Substitutions in a minibinder directed at a hemerythrin domain-containing protein

The target was a hemerythrin domain-containing protein from a Deltaproteobacteria bacterium. Its site was a largely helical surface that combined hydrophobic and basic side chains. All structures and outcomes described here were computational predictions, and none was measured experimentally.

Target sequence: MNATMERLSRQHRDVLGRLAAIESASTDGGDFAEFSAYLAHEVTQHFALEERALFPVLARHLSLVQGPLAVMNAEHVAFGDLLRDLAAAVRGDDHNRQRANVAEIIHLLRDHIAKEDRILFPMAARLLSVTEQGEVDTRAARLAGAELAV

Starting 94-residue minibinder: MSLEEAEKIIKEELDDMDIAYQFVLAFPARDEKGRLAPDEQLFITEILGPKDQPSPSALRGSEGGWLLIEVKSSEATEENIRKTIREAVEKALR

In the starting design, the binder's strands laid F23, F27, I44, W66 and L68 against a nonpolar patch that included target L62, P68, I119, M123 and L127. Binder R30, E40, L42 and E70 gathered around target R126. Each variant was made from and compared with the template, the best design up to that point.

Relative to the starting template, E63A was predicted to favor complex formation, and it was carried forward. The loop glutamate had formed a salt bridge with target R118 and lain against I119, whereas alanine nestled against target A114 and R118. A compact fit against this helix may have been worth more than the charge pair.

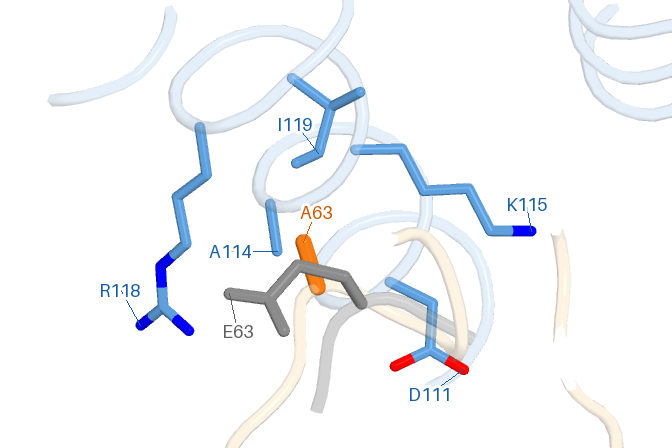
E63A is shown with target D111, A114, K115, R118 and I119, with the old side chain gray, the new one orange and target residues blue. Here and below, any dashes link polar atoms that lie close in one sampled model; the discussion ignores those that don't recur across predictions.

A58P appeared neutral for modelled binding and was not retained. The loop alanine had no persistent target contact, and proline only grazed target H107, adding little to the interface.

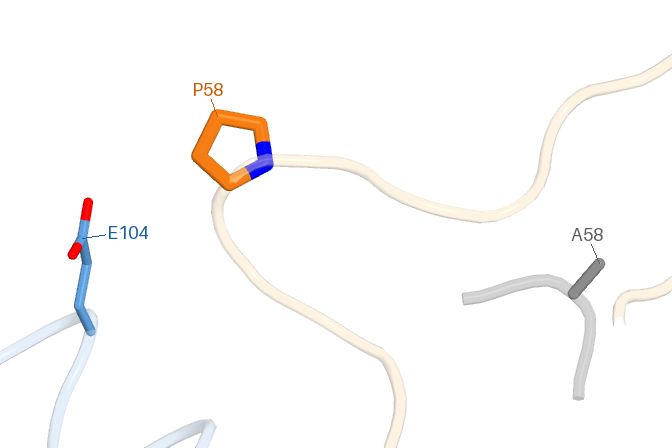
A58P is shown with target E104, the old binder superimposed on the new pose.

With F27D present, the binder's predicted hold loosened greatly, and the template was kept. On the first strand, phenylalanine had covered target L62, M123 and L127. Aspartate retained only M123 of these and formed a salt bridge with target R126, while the pose shifted and binder R30 lost its hydrogen bonds to target R126 and L127. The new charge pair apparently could not replace the aromatic packing and the neighboring bonds.

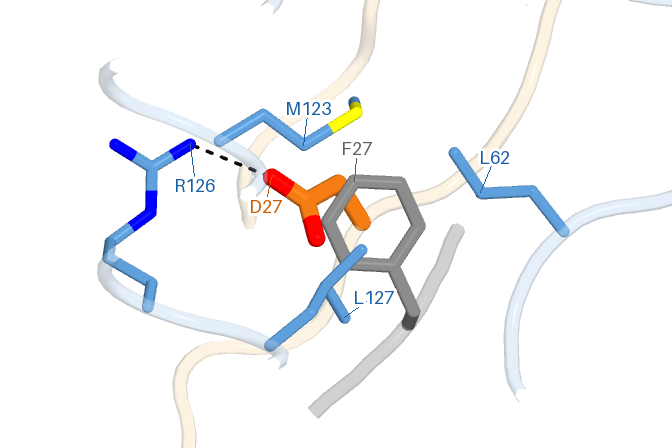
F27D is shown with target L62, M123, R126 and L127.

Relative to the template, V71M seemed to leave predicted complex formation unaffected and was set aside. Neither side chain at this position on the binder's third strand made lasting contact with the target.

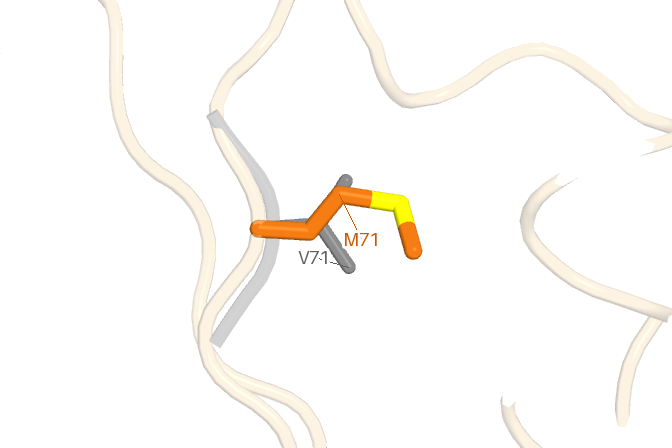
Binder V71M is shown, with no target residue near enough to draw.

F27S+L42K+A63F appeared to compromise modelled binding severely and was discarded. Serine kept contact with target M123 but gave up L62 and L127. Lysine put a positive charge beside target R126, where leucine had packed, and binder F63 added target I119 to the alanine's contacts. The salt bridge from binder E40 and a hydrogen bond from R30, both to target R126, were lost, as was the contact of binder I44 with target P68. Lost packing and charge repulsion were plausible causes, although no substitution was isolated.

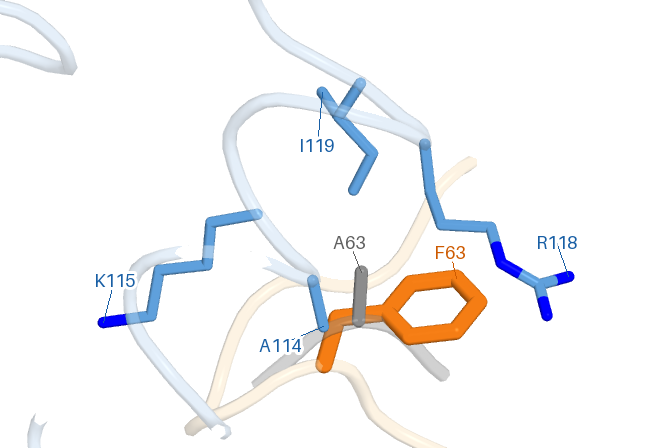
A63F is shown with target A114, K115, R118 and I119.

With K33R in place, the predicted hold stayed about the same, and the template was unchanged. Lysine and arginine alike merely brushed target V130 from this loop.

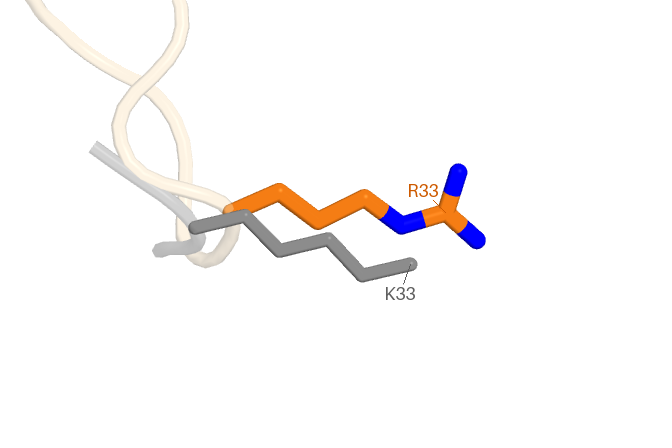
K33R is shown, with no target residue near enough to draw.

Compared with the template, P56K was predicted to favor complex formation, and it was adopted alongside E63A. The loop proline had no stable target contact, and lysine came near target K115, a pairing of like charges that would ordinarily be unfavorable. The contacts did not explain the gain.

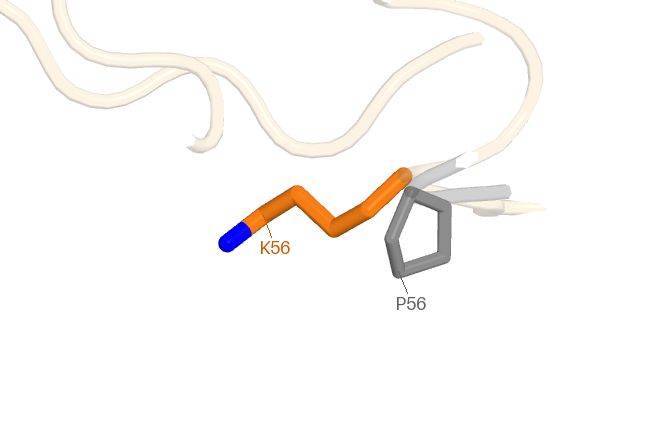
P56K is shown, with no target residue near enough to draw.

A63L appeared to weaken computed binding, so alanine was retained. In this template, alanine fitted against target A114, K115 and R118. Leucine instead met target R118 and I119, and binder I44 lost its own contact with I119, suggesting that the larger side chain disturbed the adjacent packing.

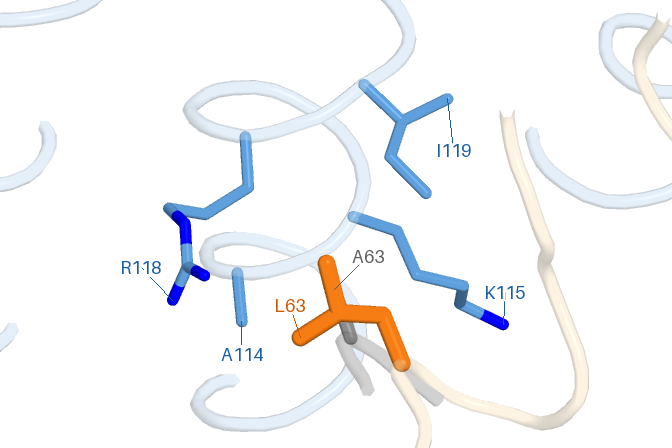
A63L is shown with target A114, K115, R118 and I119.

When V71M was introduced into the template carrying K56, the expected hold remained much the same, and the variant was dropped. Binder R30 gained packing against target L127, but the substituted position still lay outside the interface.

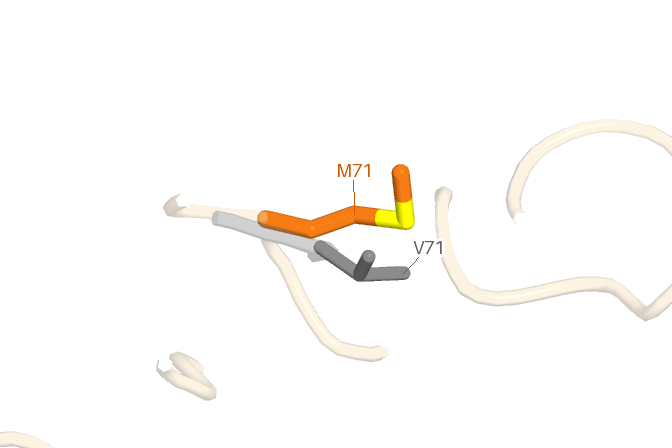
Binder V71M is shown, with no target residue within drawing range.

Against the template, G61N seemed to make little difference to predicted complex formation and was not kept. Like glycine, asparagine at this loop position only skimmed target R118.

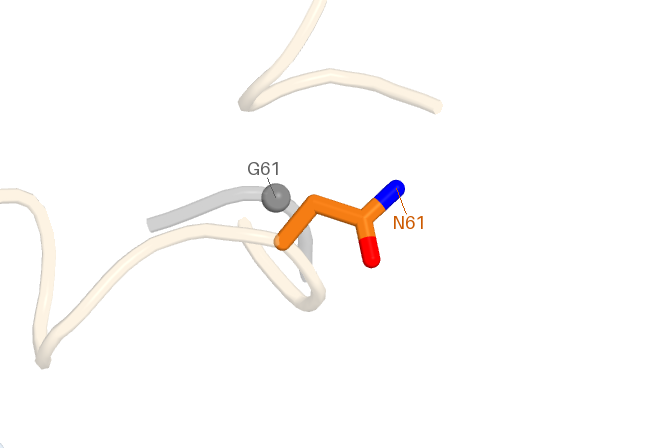
G61N is shown, with no target residue within drawing range.

L68F appeared neutral for modelled binding, and leucine stayed. Both residues rested on target I119 and M123 from the binder's third strand, which suggested that an aliphatic or an aromatic side chain could cover this patch about equally well.

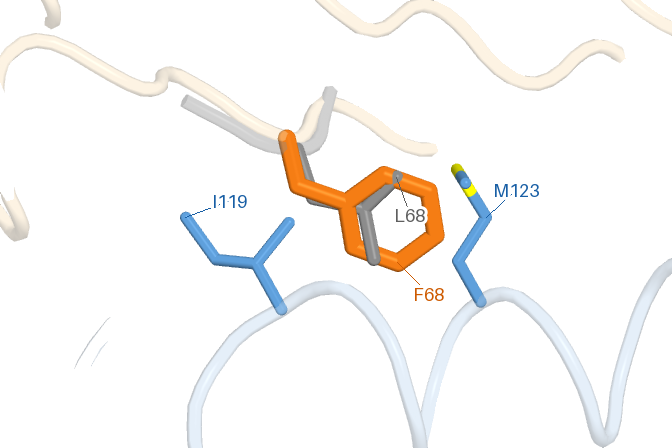
L68F is shown with target I119 and M123.

With L25F+K33R+E70D present, the predicted hold tightened, and all three substitutions entered the template. On the first strand, leucine had touched target P68, whereas phenylalanine lay over the target loop residues Q66 and G67. Binder R33 lost the lysine's marginal contact with target V130, D70 preserved the salt bridge to target R126, and binder L42 moved its packing from target R126 to M123. Because K33R alone had been neutral earlier, the added ring or the shorter acid seemed the likelier source of the gain, but their effects were not separated.

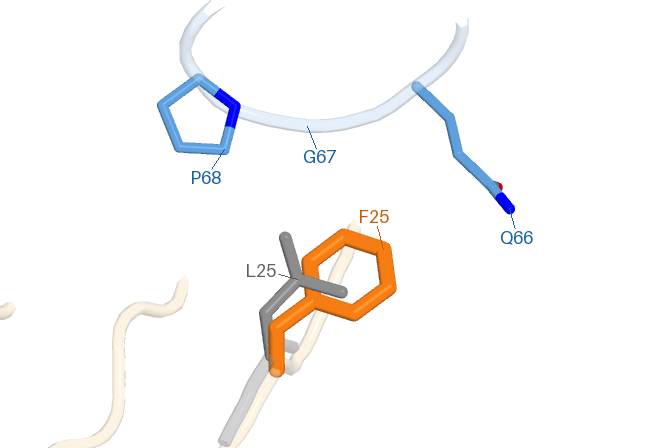
L25F is shown with target Q66, G67 and P68.

Relative to the new template, F25L+G64A+D70E was predicted to disfavor complex formation and was rejected. Leucine returned from target Q66 and G67 to P68, glutamate maintained the salt bridge, and binder L42 shifted back to target R126. Binder A64 packed against target D111 and K115, where glycine had scarcely reached K115, and binder S62 gained a backbone hydrogen bond to target R118. The decline despite these additions was consistent with a benefit from F25, D70 or both, although a cost of G64A could not be excluded.

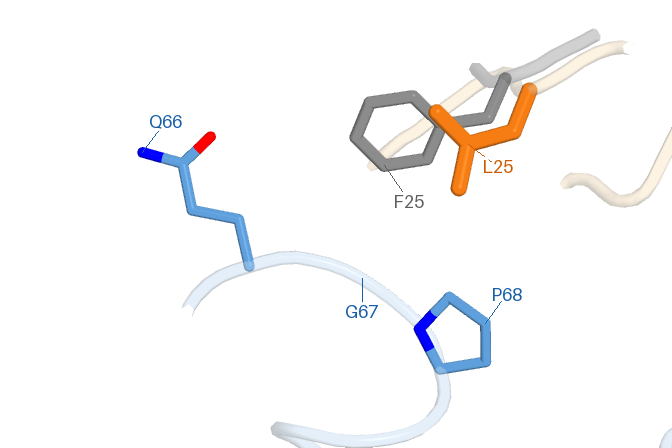
F25L is shown with target Q66, G67 and P68.

V71M, made on the template carrying F25, R33 and D70, appeared neutral for computed binding and was left out. Binder L42 gained packing against target R126 as R30 lost it, but methionine, like valine, did not engage the target.

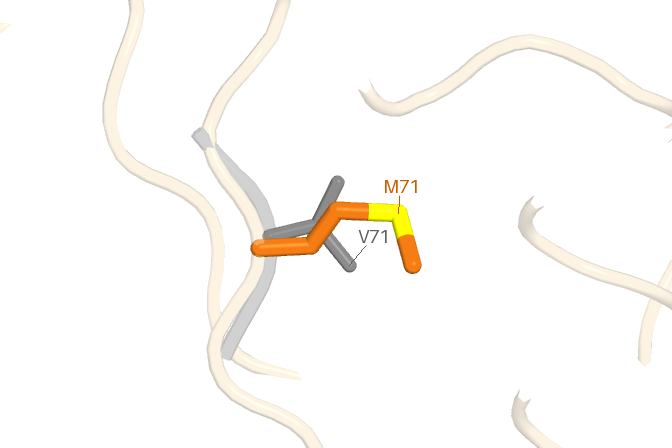
Binder V71M is shown, with no target residue close enough to include.

With R30Q in place, the predicted hold loosened sharply, and arginine was retained. From its loop, arginine had packed along target R126, L128 and S129 and formed hydrogen bonds with R126 and L127. Glutamine kept the bond between its backbone and that of target R126, as well as the bond to the L127 backbone, but lost the other bond to R126 and packed only against L127. The reach of arginine along the end of the target helix therefore seemed important, even beside another positive residue.

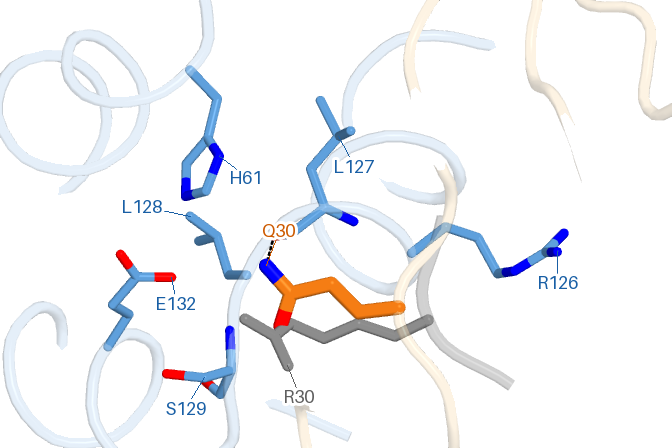
R30Q is shown with target H61, R126, L127, L128, S129 and E132.

Compared with the template, A63G was predicted to disfavor complex formation strongly and was discarded. Alanine's packing against target A114, K115 and R118 gave way to glancing contacts with those residues and D111. Removing the methyl group probably left a gap and may also have made the loop more flexible. Together with the glutamate and leucine results, this pointed to a position that needed a side chain, but a small one.

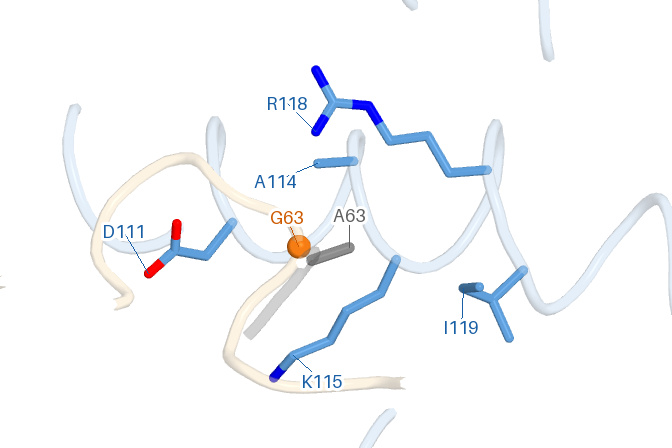
A63G is shown with target D111, A114, K115, R118 and I119.

E40K appeared to compromise modelled binding and was not adopted. A salt bridge from this loop to target R126 was replaced by two neighboring positive charges, and binder I44 lost contact with target I119. The switch from attraction to repulsion was the likely cause.

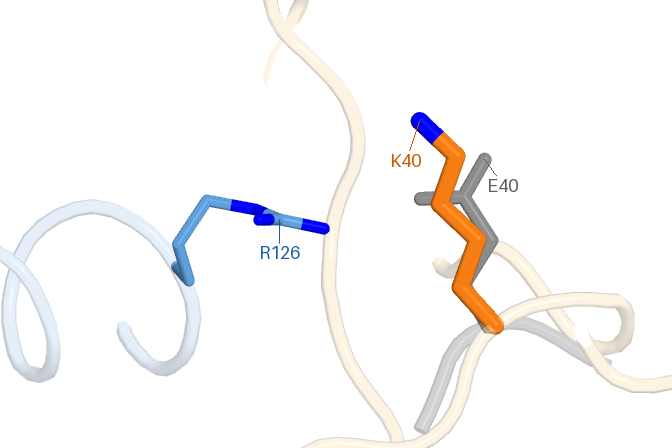
E40K is shown with target R126.

With A29Q present, the expected hold loosened, and the template was kept. Both loop residues lay against target R126, but with glutamine that arginine lost its salt bridge to binder E40, along with packing and a hydrogen bond from binder R30. The longer side chain may have crowded this network.

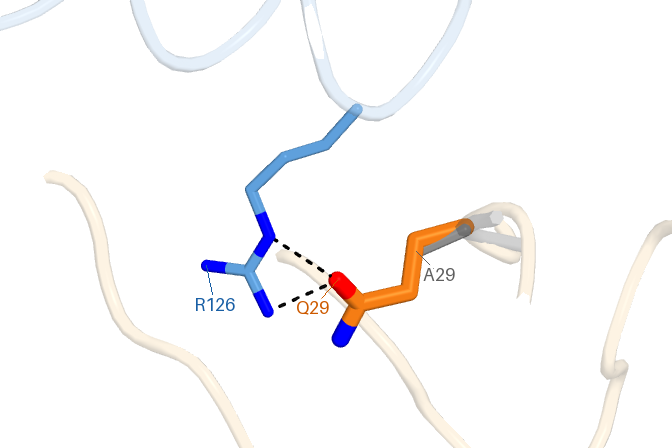
A29Q is shown with target R126.

The best design overall carried L25F+K33R+P56K+E63A+E70D. It was predicted to bind far better than the starting design, and its interface was modelled with confidence.

Final sequence: MSLEEAEKIIKEELDDMDIAYQFVFAFPARDERGRLAPDEQLFITEILGPKDQPSKSALRGSAGGWLLIDVKSSEATEENIRKTIREAVEKALR

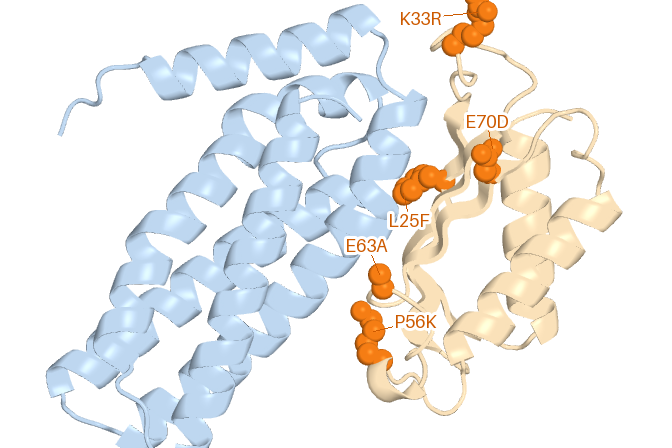
The final complex is shown with the target pale blue, the binder pale orange and side chains that differ from the start as orange spheres.

The predictions favored a hydrophobic strand face, formed by binder F23, F25, F27, L42, I44, W66 and L68, over the target surface around G67, P68, I119, M123 and L127. Phenylalanine was strongly preferred to aspartate at binder position 27, and position 68 accepted leucine or phenylalanine, while the roles of F23, I44 and W66 rested on contacts alone. Around target R126, the predictions favored a binder with a small residue at 29, arginine at 30 and acids at 40 and 70. Against target A114, K115 and R118, alanine fared best at binder position 63. Binder F25 and D70 were supported only in combination, and K56 helped for no evident structural reason. The changes predicted to be worth avoiding were small polar residues at 27, added bulk at 29, a shorter side chain at 30, positive charge at 40 and possibly 42, and either glycine or a larger residue in place of A63.